Minibinder variants against a Bacillaceae dUTPase

An arginine on a helix of this Bacillaceae dUTPase lies against the starting minibinder, offering both a positive charge and a long hydrocarbon stem. The site also takes in a neighbouring helix, a loop and a short strand. All structures and outcomes here come from computation, and no affinity has been measured.

Target sequence: MNIAKMYEAQKALRDRINYQGKDRYEKLVLALMVEIGEASNEWRGFKFWSQDQEPRRKKLLEELVDVLHFMLEVGIESGYRKTDWKMGYVEETITRQFSEMFVLASELIVEFEKERVHIGLVSYFIGLIKMLGFTWGEVEEAYFAKNKVNHERQDGGY

Starting binder sequence: GVDPALLRRFRRLKAEVDAWAARPDNDLLGNPEFQELFTAYRRALREVRRQAYGFGAPPTERWVA

Predicted structure:
């Protein structure tokens, strides 16, 4: 239900931006990988060399919303629109969860059968949200708030 | 080297996941039959990676609500 609304909101923003380049798909996949990295940086728990390893929860939520944004964008571009985001799949550690999401995102470049990869990304993203101690409600609220800001940027000639 | 029997099982499981993913229906992640298949696929993949590259802990992946 709410996933369907997210796809519709994402599609509306996509149509407003109206990027026509032939490299749209590959740029979206790169953006997805970048945002997974930004989220891991705000989680901070892999930084064994640092004394500052505690997550920055507000910023981490913002980066997780950016991951979701590009997962939806890549899905629209590749024809993956399934809305059954009901269960998460988790690795033994948050480090492995992030690392596997990087692997899955990169497979969107090379795999012919992209639907299996999208299913993996969705299930790992839901799993990641739960591992990090967020509710789907928090992510959903933040997504629509960010989508509203993105529309306002288009209104202002961003 | 990867055990040939493991590699055949991994390839079969991957193809089965692809077949499920190609279905037009909208209820995969909540489906226990798919969840069991996907778990078997992911665990086989990890074991292939472990045998091929020598890294990774034994699989402990699970589904969460």
């Amino acid at each position: 239900m709410n996933i369907a609304k997210m796809y519709e909101a994402q599609k509306a923003l996509r149509d407003r931006i109206n990027y026509q380049g032939k490299d749209r798909y590959e740029k979206l996949v790169l953006a997805l990988m970048v945002e997974i990295g930004e989220a891991s940086n705000e989680w901070r728990g892999f930084k064994f060399w640092s004394q500052d390893q505690e997550p920055r929860r507000k910023k981490l939520l913002e980066e997780l919303v950016d991951v979701l944004h590009f997962m939806l964008e890549v899905g629209i571009e590749s024809g993956y629109r399934k809305t059954d985001w009901k269960m998460g799949y988790v690795e033994e550690t948050i480090t492995r969860q992030f690392s596997e999401m990087f692997v899955l995102a990169s497979e969107l470049i090379v795999e012919f059968e992209k639907e299996r990869v999208h299913i993996g990304l969705v299930s790992y993203f839901i799993g990641l949200i739960k591992m990090l101690g967020f509710t789907w409600g928090e992510v959903e609220e933040a997504y629509f708030a960010k989508n509203k800001v993105n529309h306002e940027r288009q209104d202002g000639g961003y | 080297g990867v055990d040939p029997a493991l590699l055949r099982r991994f390839r079969r499981l991957k193809a089965e996941v692809d077949a499920w993913a190609a279905r037009p229906d909208n209820d995969l992640l909540g489906n226990p039959e798919f969840q069991e298949l996907f778990t078997a696929y992911r665990r086989a993949l990890r074991e292939v990676r472990r045998q091929a590259y020598g890294f990774g802990a034994p699989p402990t992946e699970r589904w969460v609500a």

The 65-residue binder meets the target with two helices, the loop between them, and a tail ending in a strand. Changes are always to the binder. Each variant is built on and compared with the reference, meaning the best design so far.

1. K14Y/T39P is predicted to destabilize the complex greatly, leaving no reliable binding pose. In the reference, Lys14 of the first helix lies against target Arg116 despite their like charges, while Thr39 of the second helix only grazes target Tyr89. Proline may disrupt that helix, but the bulky tyrosine could also be responsible.

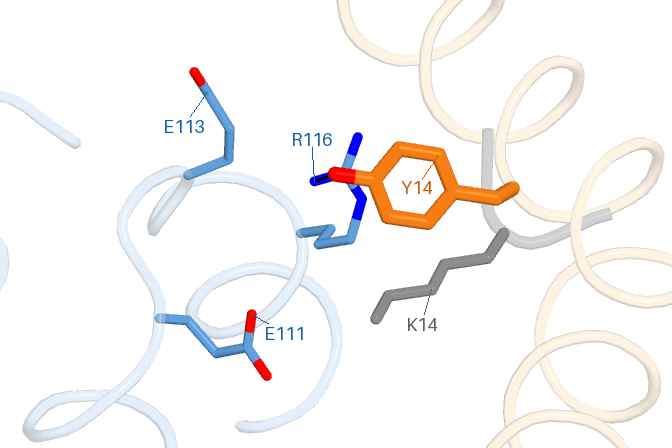
K14Y beside target Glu111, Glu113 and Arg116, with the old side chain gray, the new one orange and target residues blue. Each close-up shows one of several predicted models, with close polar atoms joined by dashes; the text counts only contacts that most of the models share.

2. With K14N/W63N, predicted binding is far weaker, and the binder cannot be placed with confidence. Trp63, on the binder's strand, normally covers target Met87, Gly88, Tyr89 and Ser123. A small, polar asparagine is unlikely to replace that broad surface, although the simultaneous change at Lys14 prevents firm attribution.

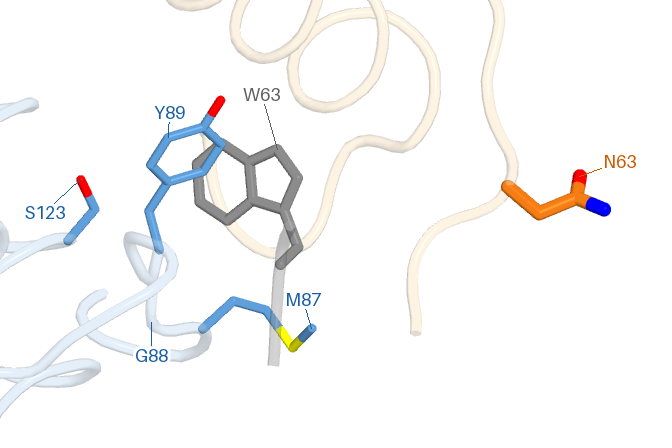
W63N with target Met87, Gly88, Tyr89 and Ser123, the variant laid onto the earlier design's pose.

3. G56D leaves predicted binding about the same, and the reference stays. Gly56, in the tail loop, only brushes target Arg96. Aspartate could in principle pair with that arginine, but it makes no consistent contact with the target.

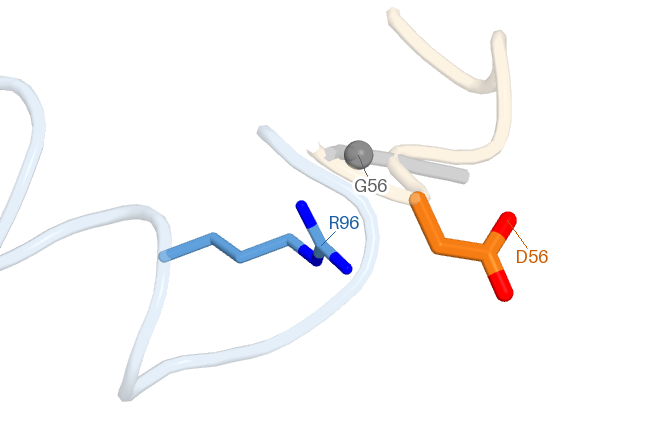
G56D near target Arg96.

4. Predicted binding is weaker for N26S/R49K. Asn26, between the binder's helices, rests against target Lys82 and hydrogen-bonds to Thr83, including its backbone; the shorter serine merely skims Asp84. On the second helix, Lys49 keeps the salt bridge that Arg49 makes with target Glu100. The lost loop contacts are the likelier cause, though neither change is tested alone.

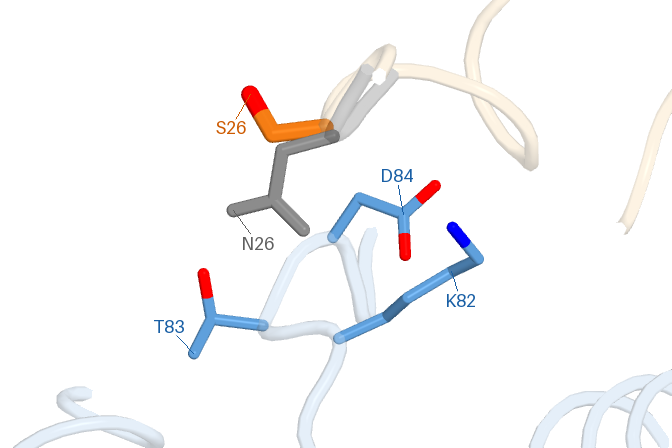
N26S with target Lys82, Thr83 and Asp84.

5. A21R is predicted to destabilize the complex severely, and no dependable pose emerges. Ala21 of the first helix sits against target Glu115, with its backbone hydrogen-bonded to Lys82. Arginine might seem a good partner for the glutamate, but there is probably too little room for it.

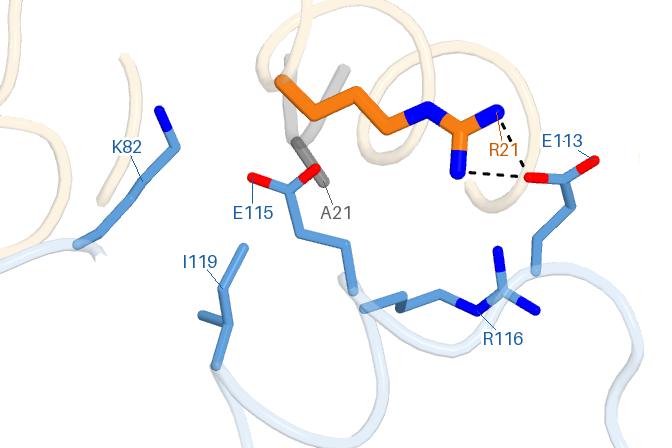
A21R among target Lys82, Glu113, Glu115, Arg116 and Ile119.

6. A22H/V64T makes little difference to predicted binding and is not kept. On the first helix, His22 hydrogen-bonds to target Glu113, where alanine only grazed Glu115. On the strand, Thr64 loses valine's backbone pairing with target Gly88 and its contact with Val90 and Lys130. The gain and the loss may offset each other.

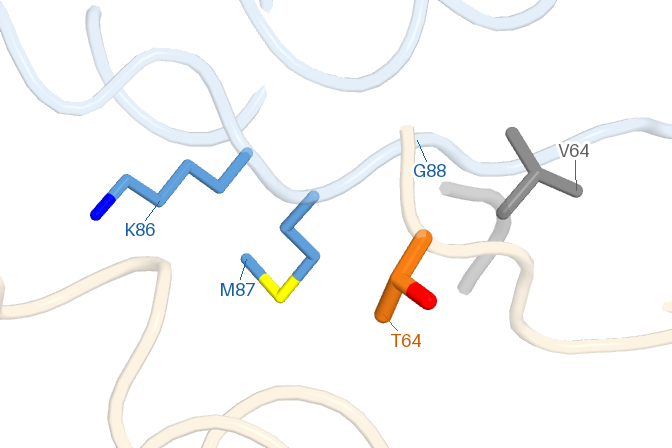
V64T with target Lys86, Met87 and Gly88, the old binder laid onto the new pose.

7. For Q35Y/F38M, predicted binding is much weaker, with no trustworthy pose. Both positions are on the second helix, where Gln35 hardly reaches target Met87 and Phe38 leans against Tyr89. Losing the rigid aromatic ring at 38 or crowding the interface at 35 could each explain the result.

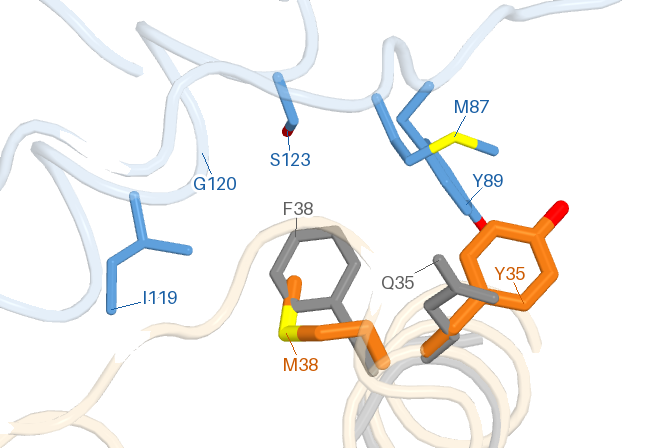
F38M and Q35Y with target Met87, Tyr89, Ile119, Gly120 and Ser123, the variant laid onto the earlier design's pose.

8. R49Y is predicted to destabilize the complex. The salt bridge from binder Arg49 to target Glu100 disappears, and tyrosine finds no lasting contact in its place. Binder Leu28 also loses touch with target Ile119. This single change suggests that a positive charge is useful at 49.

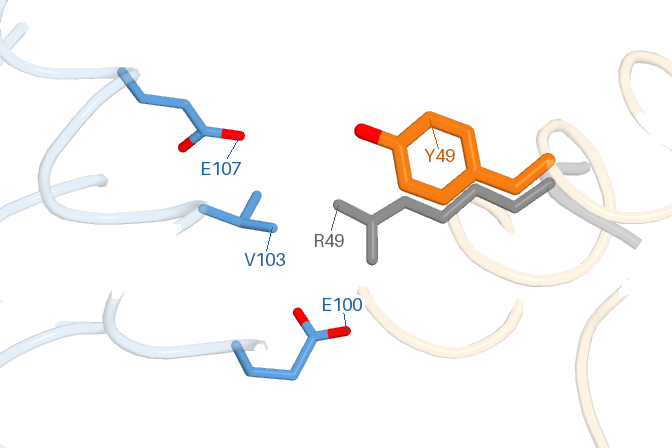
R49Y with target Glu100, Val103 and Glu107.

9. P59H is predicted to stabilize the complex and becomes the reference. Pro59, in the tail loop, has no regular contact with the target, whereas histidine lies against Arg96. Binder Arg46 also gains a salt bridge with target Glu100. The benefit may come from the ring's added surface or from freeing the backbone of proline's constraint.

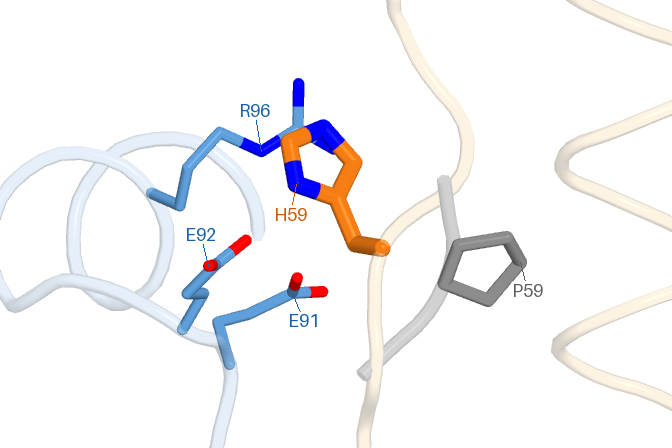
P59H near target Glu91, Glu92 and Arg96.

10. Predicted binding is essentially unchanged by T39A/T60A, so the P59H design remains the reference. Ala39 settles against target Tyr89, which threonine only grazed, while Ala60 in the tail gives up faint contact with Val90 and Glu92. The bridge from binder Arg46 to target Glu100 is lost. Neither threonine appears essential.

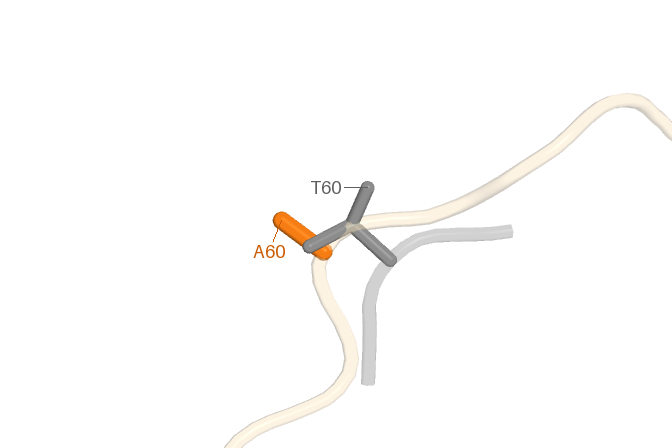
T60A, with no target residue close enough to be drawn.

11. D18S/R42M gives stronger predicted binding, and both changes are carried forward. On the first helix, Asp18 forms a salt bridge with target Arg116 but also lies against the like-charged Glu113; neutral serine hydrogen-bonds to both. On the second helix, Met42 keeps arginine's packing with target Tyr89, Glu100 and Tyr124, without its bridge to Glu100 or hydrogen bond to Tyr124. Serine plausibly suits the mixed charges and methionine the aromatic rings, but their contributions cannot be separated.

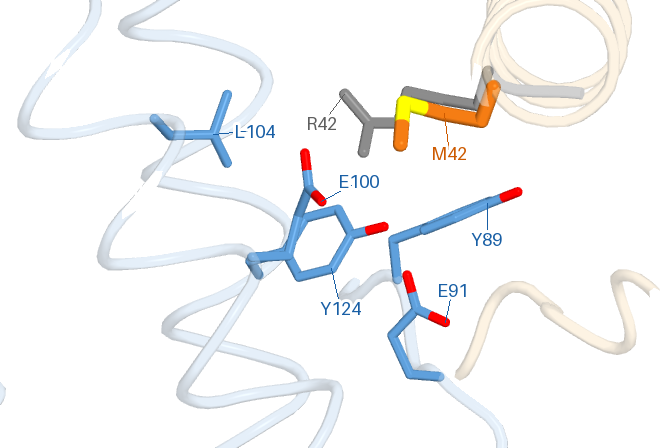
R42M among target Tyr89, Glu91, Glu100, Leu104 and Tyr124.

12. D27E/L29F, both in the loop between the helices, is predicted to destabilize the complex. Glu27 loses aspartate's salt bridge with target Lys86 and makes a backbone hydrogen bond to Asp84. Phe29 keeps leucine's contacts and extends to target Asp84, Trp85, Ile119 and Val122. The wider packing may not repay the lost bridge, or the ring may strain the loop.

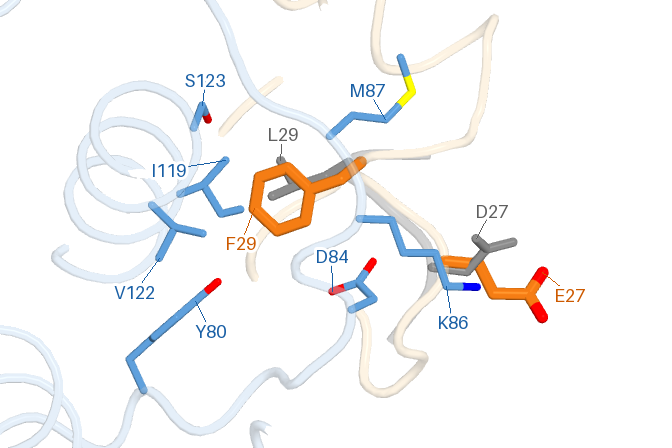
L29F and D27E with target Tyr80, Asp84, Lys86, Met87, Ile119, Val122 and Ser123.

13. Predicted binding is far weaker with V17K, for which the model settles on no credible pose. Val17 of the first helix supplies a compact nonpolar surface against target Arg116. Lysine brings both length and positive charge to that spot, so crowding and repulsion are likely explanations.

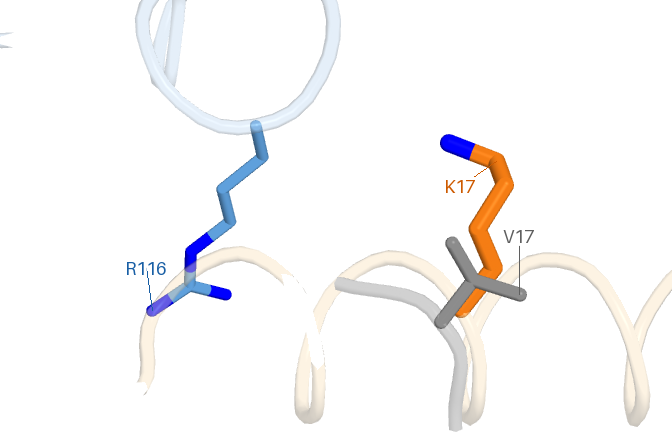
V17K beside target Arg116.

14. A21I/R46Q is predicted to destabilize the complex by a large margin. Ile21 touches the same target residues as alanine, Glu115, Arg116 and Ile119, but nearby binder Ser18 loses its packing and Arg23 its backbone hydrogen bond to target Lys82. On the second helix, neutral Gln46 cannot keep arginine's salt bridges with target Glu91 and Glu100. Bulk at 21 and lost charge at 46 may both contribute.

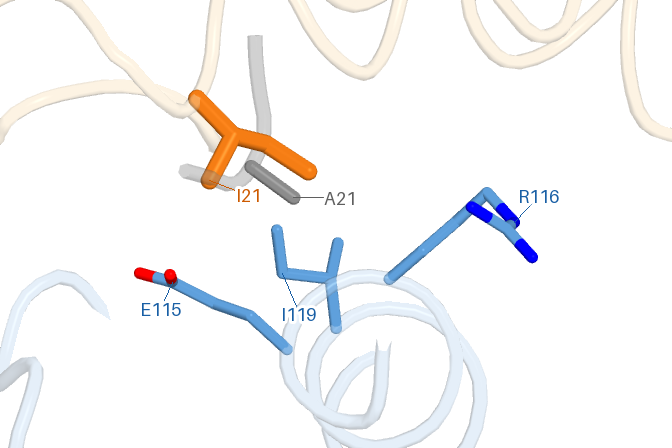
A21I against target Glu115, Arg116 and Ile119.

15. R62V makes predicted binding much weaker. Arg62, on the binder's strand, lies against target Val90 and pairs with it backbone to backbone. Val62 loses both interactions and touches Tyr89 instead, while the distant Ser18 and Ala21 also lose contacts. Valine generally suits strands and can make the same backbone bonds, so the change probably shifts how the binder sits.

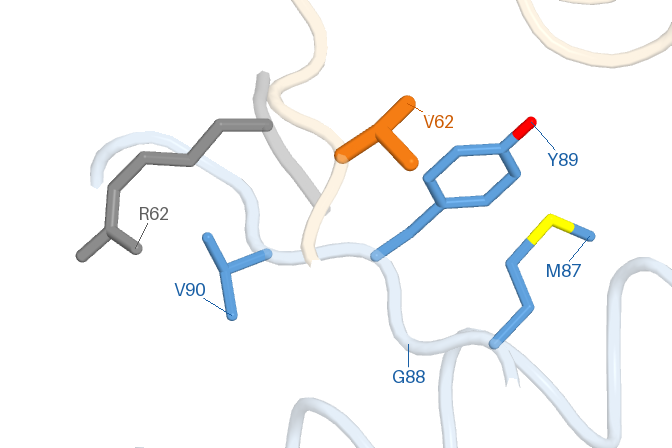
R62V with target Met87, Gly88, Tyr89 and Val90.

16. With A21T, predicted binding is weaker. Threonine retains contact with target Glu115, Arg116 and Ile119 and adds a hydrogen bond to the Arg116 backbone. However, binder Ser18 no longer rests against Arg116, Leu28 leaves Lys82, and Arg46 loses its bridge to Glu100. As with arginine and isoleucine, the position seems too tight for a larger side chain.

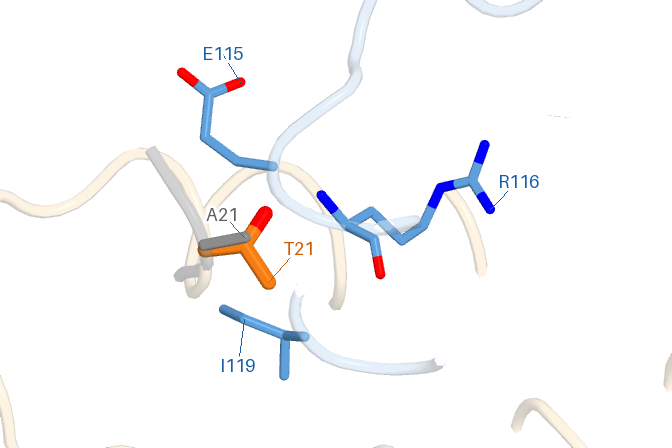
A21T against target Glu115, Arg116 and Ile119.

17. K14R/L28F is predicted to destabilize the complex. In the current reference, Lys14 forms a salt bridge with target Glu111; Arg14 loses it yet stays close to the positive Arg116. In the loop, Phe28 reproduces leucine's contacts with target Lys82, Asp84 and Ile119. Uncompensated repulsion at 14 is a plausible cause, but the larger ring at 28 cannot be excluded.

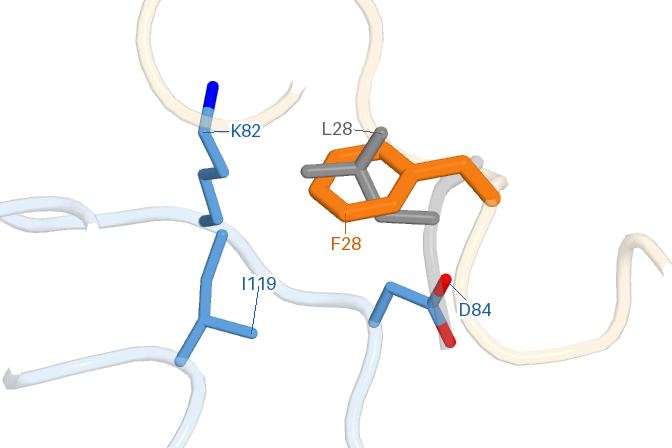
L28F with target Lys82, Asp84 and Ile119.

18. L45R/E61A is predicted to stabilize the complex and becomes the reference. Leu45 of the second helix scarcely reaches target Glu100, whereas arginine forms salt bridges with Glu100 and Glu107, though it also approaches Arg116. In the tail, Ala61 keeps contact with target Tyr89 and Glu91 while removing a negative charge beside Glu91. Both changes suit this acidic surface, and either may account for the gain.

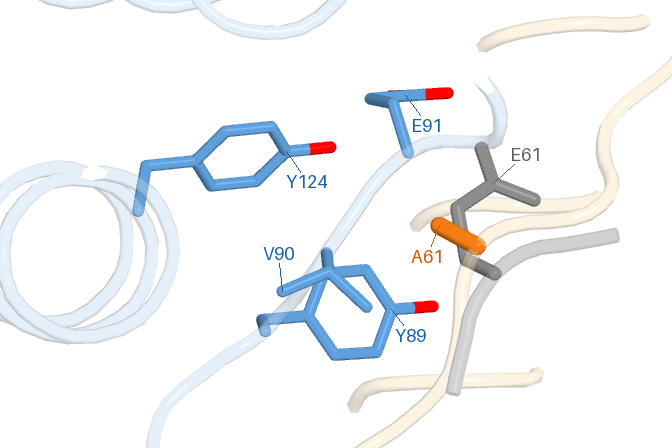
E61A with target Tyr89, Val90, Glu91 and Tyr124.

The best design overall carries D18S/R42M/L45R/P59H/E61A. Its predicted binding is far stronger than that of the starting design, and its interface is modelled with confidence. In this model, binder His59 rests against and hydrogen-bonds to target Tyr89, while Ala57 contacts Arg96.

Final binder sequence: GVDPALLRRFRRLKAEVSAWAARPDNDLLGNPEFQELFTAYMRARREVRRQAYGFGAPHTARWVA

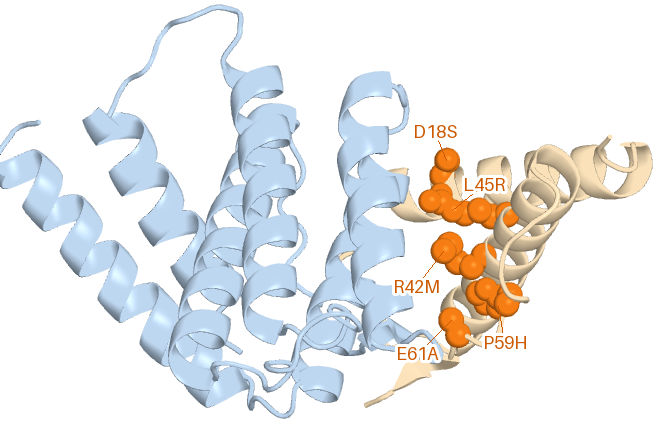
The whole final complex, with the target pale blue, the binder pale orange and side chains that differ from the start as orange spheres.

Around target Arg116, the predictions favor a close-fitting first helix, with nonpolar Val17, small polar Ser18 and Lys14 reaching Glu111, supported by Tyr41 from the second helix. Lysine at 17 and enlargement of Ala21 are best avoided. Along target Lys82 to Lys86, they favor retaining the binder's hydrogen-bonding Asn26, acidic Asp27 and leucines at 28 and 29.

The acidic patch of target Glu91, Glu100 and Glu107 appears to want positive side chains at binder positions 45, 46 and 49, and no acid at 61. Around target Tyr89, the predictions favor aromatic or nonpolar cover from Phe38, Met42 and Trp63, histidine over proline at 59, and a strand that keeps Arg62 paired with target Val90. Preferences drawn from paired changes remain tentative, and an added contact is no sure gain when others are lost with it.